# Mutations in an antibody Fv designed against 5-carboxymethyl-2-hydroxymuconate isomerase

The target was 5-carboxymethyl-2-hydroxymuconate isomerase from Pseudomonadota.

Target sequence: MPHCVIECPAELAQAPQIMPLMQAVHQAAVASGLFETPDIKVRVLPSAHYLVGGQPDAFVHVTTHILAGRSEQQKKQLADAVARAACAQLPQVAMITSEVRDIQREAYSNRRQAMAG

Starting Fv, numbered sequentially along each chain: VH: EVKLVESGGGLVKPGGSLKLSCTASGITFRYGAMSWVRQIPEKRLEWVASIVLGFLLLYPDSVKGRFTISRDNVRNILYLQMSSLRSEDTALYYCARGLSLDYWGQGTLVTVSS VL: DIVMTQAAFSNPVTLGTSASISCRSTKSVVNFFGETQLYWYLQKPGQSPQLLIYQLSNRASGVPDRFSSSGSGTDFTLRISRVEAEDVGVYYCAQGIEYLWTFGGGTKLEIK

Folding the sequences together gives this model.
Amino acid sequence: MPHCVIECPAELAQAPQIMPLMQAVHQAAVASGLFETPDIKVRVLPSAHYLVGGQPDAFVHVTTHILAGRSEQQKKQLADAVARAACAQLPQVAMITSEVRDIQREAYSNRRQAMAG
Amino acid sequence: EVKLVESGGGLVKPGGSLKLSCTASGITFRYGAMSWVRQIPEKRLEWVASIVLGFLLLYPDSVKGRFTISRDNVRNILYLQMSSLRSEDTALYYCARGLSLDYWGQGTLVTVSS
Amino acid sequence: DIVMTQAAFSNPVTLGTSASISCRSTKSVVNFFGETQLYWYLQKPGQSPQLLIYQLSNRASGVPDRFSSSGSGTDFTLRISRVEAEDVGVYYCAQGIEYLWTFGGGTKLEIK
């Protein structure tokens, strides 16, 4: 199930813009049609120290972790939709990136699986 | 030594405009926070604008839409463009640096009067 | 808006004794990281404000350890031990939640 992890400067994580950013990422995941809405998790992982091009400039990187089995085209489309959503919320941040990573199914568990056995 | 010097204050009629400047020496402020705070003599301090990370622009409702904060990181200059000025905008305007407002200038006086 | 409230005057103190200045907020000033965004500033006569305390209890550079601050999410106290003549001025508390600053009305320190 999808985990959308937003990495950004701690300064942005404390600003009023962070909640709209989180919601925009959530909505991009909803609009993809790949997930049940209640399964989508979004969180912020703030960085206290960071460099972009050797300078302490702003960045946002979103990693969306999903169970393996989606096509490369589906993953690319999801990564693009999440990046577009972040760009719309933060038009002045040049360094915005997004990626999708597979979770290995054979090494994944959840409450339902753990309680079934 | 860190030094912040405000300028551009003066007398202006209601509805008028002014652009304040704050020059910084002894530091570079490529990132972090810069703010404008005003004070009516012997009265309350009131925050009026901040720029955080060069792109997060923040204002209280009292000045939103009338004031614009900006900065030139190469020259270490902070600006406050004020428009549609009202008599209640009369104050001493300080620039301040940092996420904790840890350095303050001496202030520049803005008087809005007919 | 988070309103910060201070009394306009402290209880008068004798030089060399302790003073306390209270500040109250209408809402918690604890941020997303669990940090208390409470600040104290001193404005000496004829001067601009200077930072004394940041994030509840940390002294700014060059501030003597006779200044201390404590409190909870809405009730705060600045304490000055061994008050000196140069401590005269107006003390402001402030909060910076989400960088949306608000200041108390200031408390004038009185020495008898």

All structures and binding outcomes described here were computed rather than measured.

## Trial 1. VL Phe33Ile

In the VL Phe33Ile variant, the predicted interaction with the target was preserved. The CDR-L1 phenylalanine had packed against target Ala10, Gln14 and Pro46, whereas isoleucine only grazed Gln14 and Pro46. Neighbouring VL Phe32 gained contact with Gln14, perhaps compensating. The starting design remained the current lead.

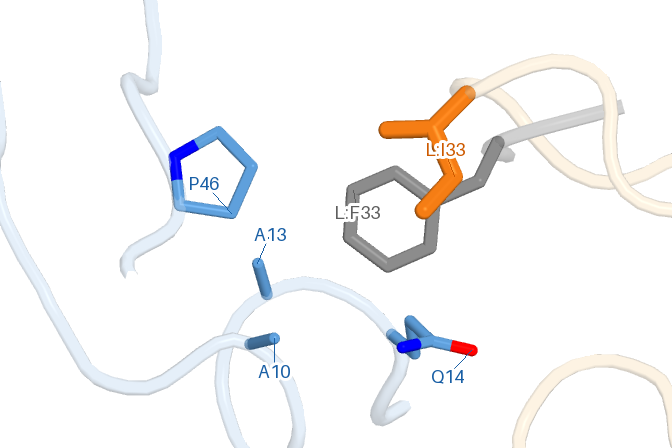
VL Phe33Ile, with the old side chain in gray, the new one in orange, and target Ala10, Ala13, Gln14 and Pro46 in blue. Dashes in these pictures mark polar contacts in a single prediction; the text goes by what most predictions agree on, which may be fewer bonds.

## Trial 2. VH Leu56Ile

The VH Leu56Ile variant was set against the current lead, and its predicted binding was superior. In CDR-H2, isoleucine kept leucine's contacts with target Ala15 and Gln17 but gave up Leu12, which VH Leu53 took over. VH Val52 and VH Leu99 reached target Glu11, while VH Phe55 and VL Phe33 lost some packing. Moving the side-chain branch nearer the backbone may have let the surrounding residues settle more favorably. The mutation was carried forward.

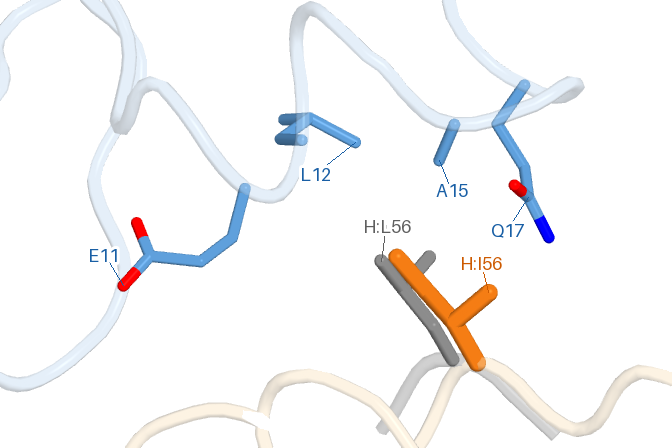
VH Leu56Ile beside target Glu11, Leu12, Ala15 and Gln17.

## Trial 3. VL Glu98Asp

The computed verdict on VL Glu98Asp was essentially unchanged binding. The shorter acid in CDR-L3 still lay against target Pro16 but no longer reached Ala15. A salt bridge between VH Arg30 and target Asp57 also disappeared, with no evident net cost. The mutation was not retained.

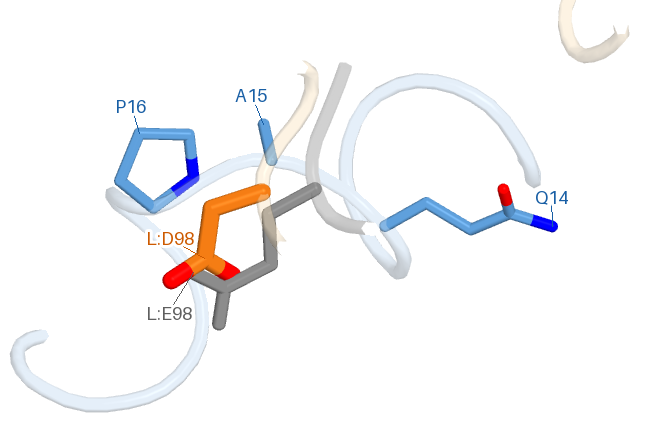
VL Glu98Asp beside target Gln14, Ala15 and Pro16.

## Trial 4. VL Glu98Thr

As far as predicted binding went, VL Glu98Thr was neutral. Threonine covered target Ala15 and Pro16 as glutamate had, and the VH Arg30 salt bridge was again lost. This position therefore seemed to need no negative charge, consistent with its nonpolar partners. The current lead kept glutamate.

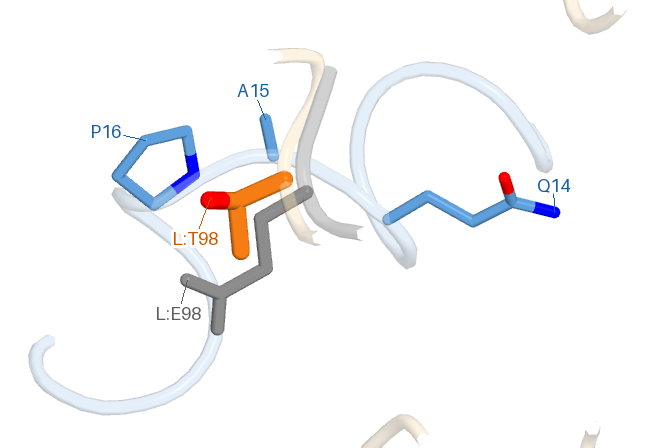
VL Glu98Thr with target Gln14, Ala15 and Pro16.

## Trial 5. VH Leu99Phe

For VH Leu99Phe, no appreciable effect on affinity was expected. The CDR-H3 leucine had rested against target Glu11, but the bulkier ring found no stable partner. New packing between VL Phe32 and target Ile18 may have offset the loss. Leucine was kept.

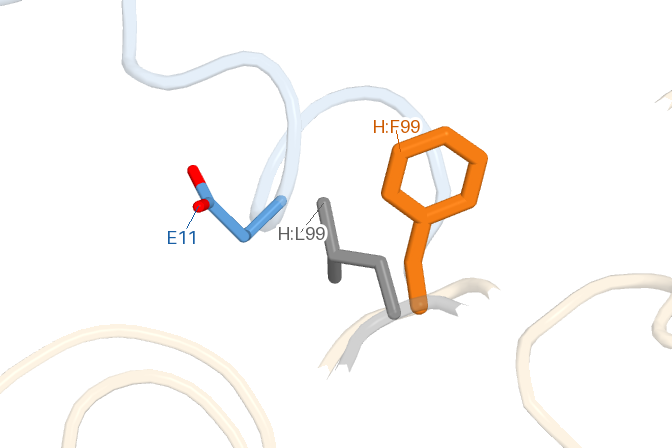
VH Leu99Phe near target Glu11.

## Trial 6. VL Asn31Glu

With VL Asn31Glu, binding was predicted to be poorer. The CDR-L1 asparagine had only brushed target Gln14 in the current lead, and glutamate made no persistent contact. VL Glu98 also lost its packing against target Ala15. These small changes did not clearly explain the decline, although a longer, charged side chain might have unsettled the loop. The mutation was discarded.

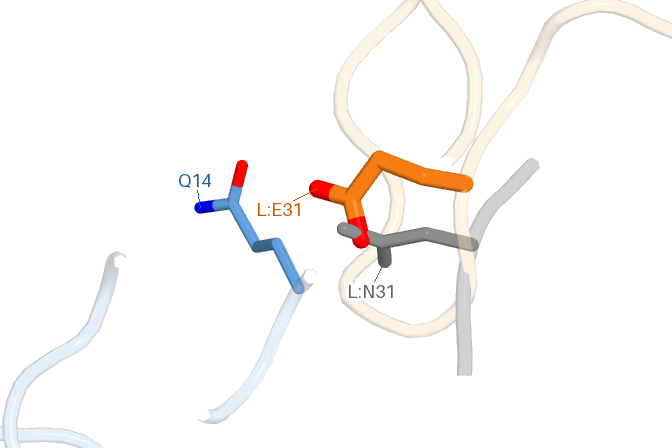
VL Asn31Glu near target Gln14.

## Trial 7. VL Tyr99Leu

In the VL Tyr99Leu variant, the modelled interaction was greatly strengthened. The CDR-L3 tyrosine had hydrogen-bonded to the backbone of target Glu11 and packed against Glu11, Gln14 and Ala15. Leucine kept only the Gln14 and Ala15 contacts, and VL Glu98 slipped off Ala15. However, VH Leu99 gained target Ala10 and Gln14, and VH Leu53 gained Ala58.

Removing the large ring plausibly let VH sit more snugly against the target helix, outweighing the lost hydrogen bond. This variant became the current lead.

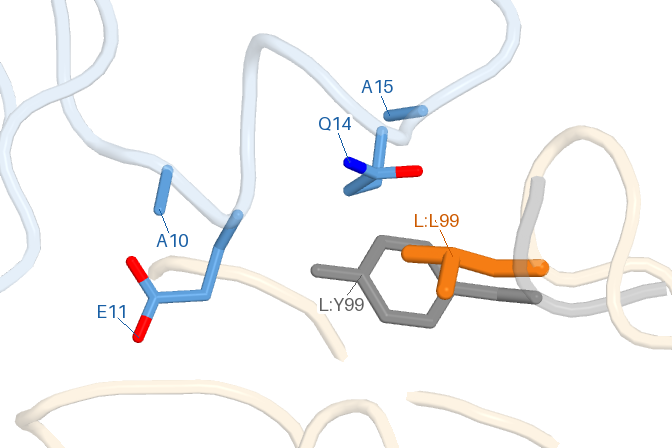
VL Tyr99Leu beside target Ala10, Glu11, Gln14 and Ala15.

## Trial 8. VH Phe55Thr

The VH Phe55Thr variant, compared with the current lead, showed inferior predicted binding. The CDR-H2 phenylalanine had lain across Gln92 and Val93 in a target loop, whereas threonine reached only Gln92. Elsewhere, VL Gln37 lost a hydrogen bond to target Gln14, and VL Phe33 gained packing with Pro46. A small polar side chain was probably a poor substitute for the ring's hydrophobic cover of Val93. Phenylalanine was retained.

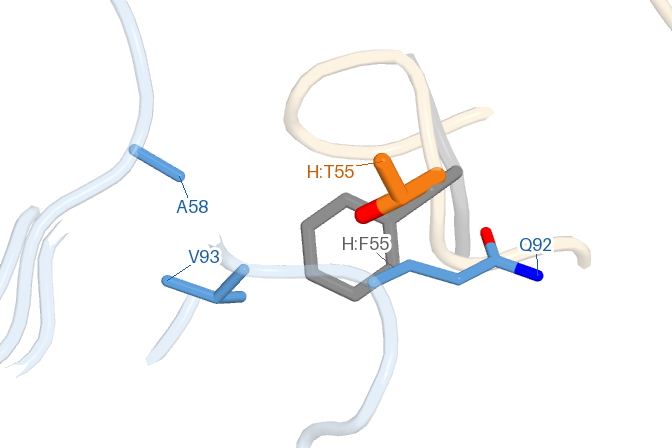
VH Phe55Thr beside target Ala58, Gln92 and Val93.

## Trial 9. VL Phe33Leu

The computed verdict on VL Phe33Leu was improved binding. In the current lead, phenylalanine had packed against Val44 on a target strand. Leucine made only glancing contact with Ala13, Val44 and Pro46, while VL Phe32 gained packing with Val44. Hydrogen bonds from VL Asn31, Glu35 and Gln37 to target Gln14 were lost.

Better seating of VL Phe32 may have helped, but the contacts did not fully explain the gain. Isoleucine had been neutral here, though in an earlier background. Leucine was carried forward.

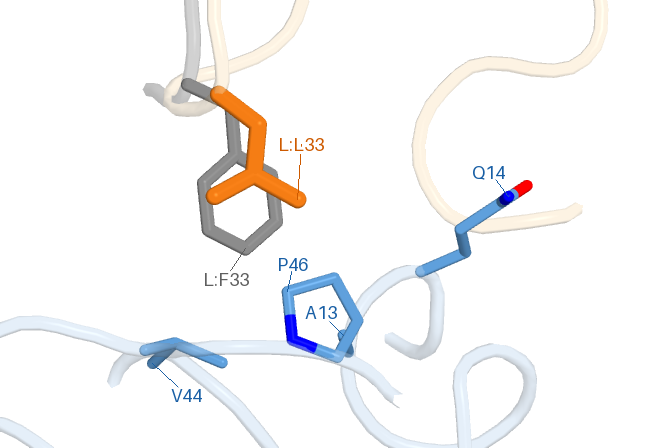
VL Phe33Leu beside target Ala13, Gln14, Val44 and Pro46.

## Trial 10. VH Ile56Thr

In terms of predicted binding, VH Ile56Thr was detrimental. Threonine kept isoleucine's packing against target Gln17 and added a hydrogen bond to it. Since both residues branch at the beta carbon, branching alone seemed insufficient, and the new bond may not have repaid the lost nonpolar surface and the cost of desolvating a hydroxyl. Isoleucine stayed.

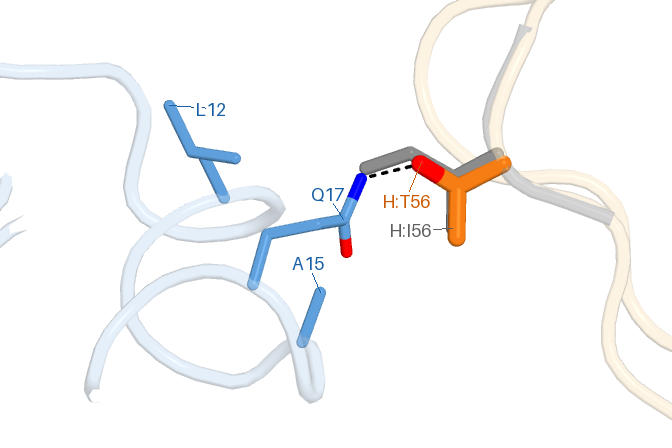
VH Ile56Thr beside target Leu12, Ala15 and Gln17.

## Trial 11. VL Phe32Asp

The expected effect of VL Phe32Asp on affinity was unfavorable. The CDR-L1 phenylalanine had covered a hydrophobic patch formed by target Val44 and the helical residues Ile18, Met19 and Met22. Aspartate reached only Met19, although VL Leu33 gained packing with Val44. A short, charged side chain was presumably ill suited to this nonpolar surface. The mutation was rejected.

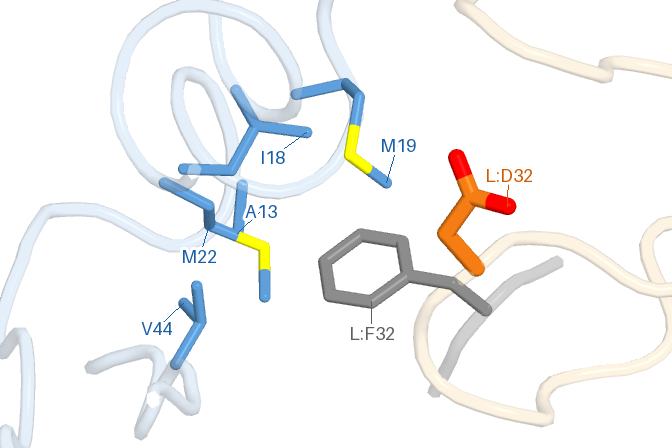
VL Phe32Asp beside target Ala13, Ile18, Met19, Met22 and Val44.

## Trial 12. VL Leu33Tyr

With VL Leu33Tyr, binding was predicted to be comparable. Where leucine had touched only lightly, tyrosine packed against target Ala13 and Val44 and hydrogen-bonded to the Ala13 backbone. The bonds from VL Asn31, Glu35 and Gln37 to target Gln14 returned, but VL Phe32 lost Val44. As in trial 9, an aromatic ring here seemed to compete with VL Phe32, a cost that tyrosine's own hydrogen bond may have balanced. Leucine remained in the current lead.

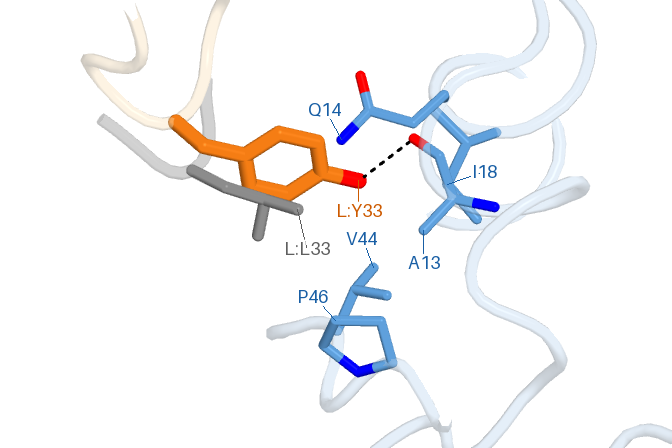
VL Leu33Tyr beside target Ala13, Gln14, Ile18, Val44 and Pro46.

## Trial 13. VH Leu53Phe

In the VH Leu53Phe variant, the predicted interaction was maintained. In CDR-H2, phenylalanine kept leucine's contacts with target Pro9, Glu11 and Ala58, and exchanged Leu12 for Tyr50 and Asp57. VH Phe55 also gained target Ala58, and VH Ile56 gained Ala15. The site apparently accommodated either hydrophobic side chain, with no net benefit from the broader contact. The mutation was not adopted.

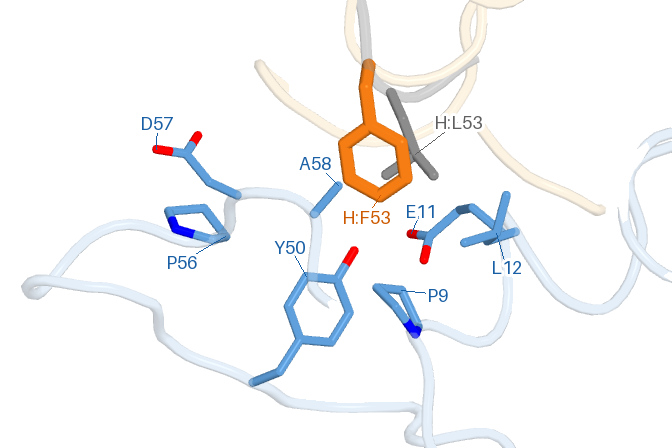
VH Leu53Phe among target Pro9, Glu11, Leu12, Tyr50, Pro56, Asp57 and Ala58.

## Trial 14. VL Gln55Leu

The VL Gln55Leu variant was essentially indistinguishable from the current lead in predicted binding. The CDR-L2 glutamine had only skimmed target Gln14, and leucine made no lasting contact, suggesting a peripheral position. Glutamine was kept.

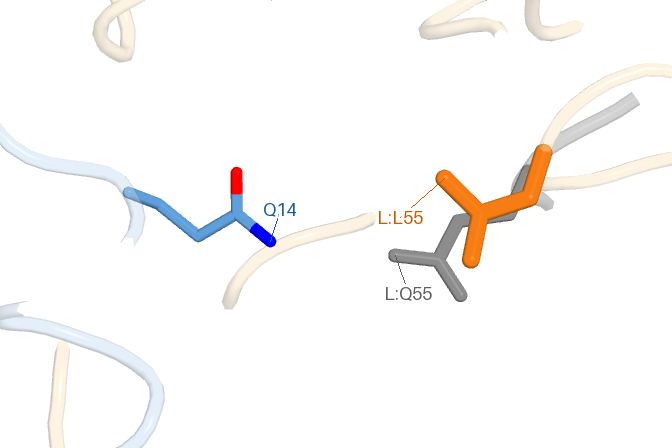
VL Gln55Leu near target Gln14.

## Final design and target preferences

The best design carried VH Leu56Ile + VL Tyr99Leu + VL Phe33Leu. It was predicted to bind far better than the starting Fv, with moderate confidence in the modelled interface.

Final sequence: VH: EVKLVESGGGLVKPGGSLKLSCTASGITFRYGAMSWVRQIPEKRLEWVASIVLGFILLYPDSVKGRFTISRDNVRNILYLQMSSLRSEDTALYYCARGLSLDYWGQGTLVTVSS VL: DIVMTQAAFSNPVTLGTSASISCRSTKSVVNFLGETQLYWYLQKPGQSPQLLIYQLSNRASGVPDRFSSSGSGTDFTLRISRVEAEDVGVYYCAQGIELLWTFGGGTKLEIK

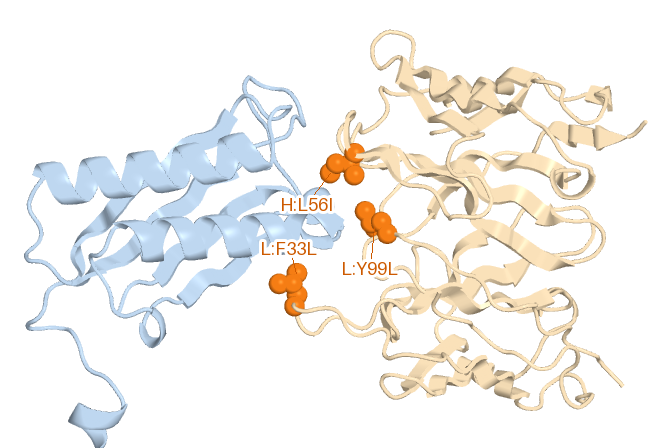
The final complex, with the target in pale blue, the Fv in pale orange and the side chains that differ from the start as orange spheres.

The predictions favored nonpolar side chains fitted around the target's helical stretch from Ala10 to Met22. Leucine was strongly preferred to tyrosine at VL 99, against target Gln14 and Ala15, and isoleucine did best at VH 56, against Gln17. Large hydrophobic rings suited VL 32, over target Ile18, Met19, Met22 and Val44, and VH 55, over Gln92 and Val93. Leucine or phenylalanine served at VH 53, near target Pro9, Glu11 and Ala58, and leucine or tyrosine at VL 33. VL 98, VH 99 and VL 55 tolerated the substitutions tried.

The predictions argued against aspartate at VL 32, glutamate at VL 31, and threonine at VH 55 or VH 56. Added hydrogen bonds were a poor guide to predicted binding, and the shape and hydrophobic fit of the side chains appeared to matter more.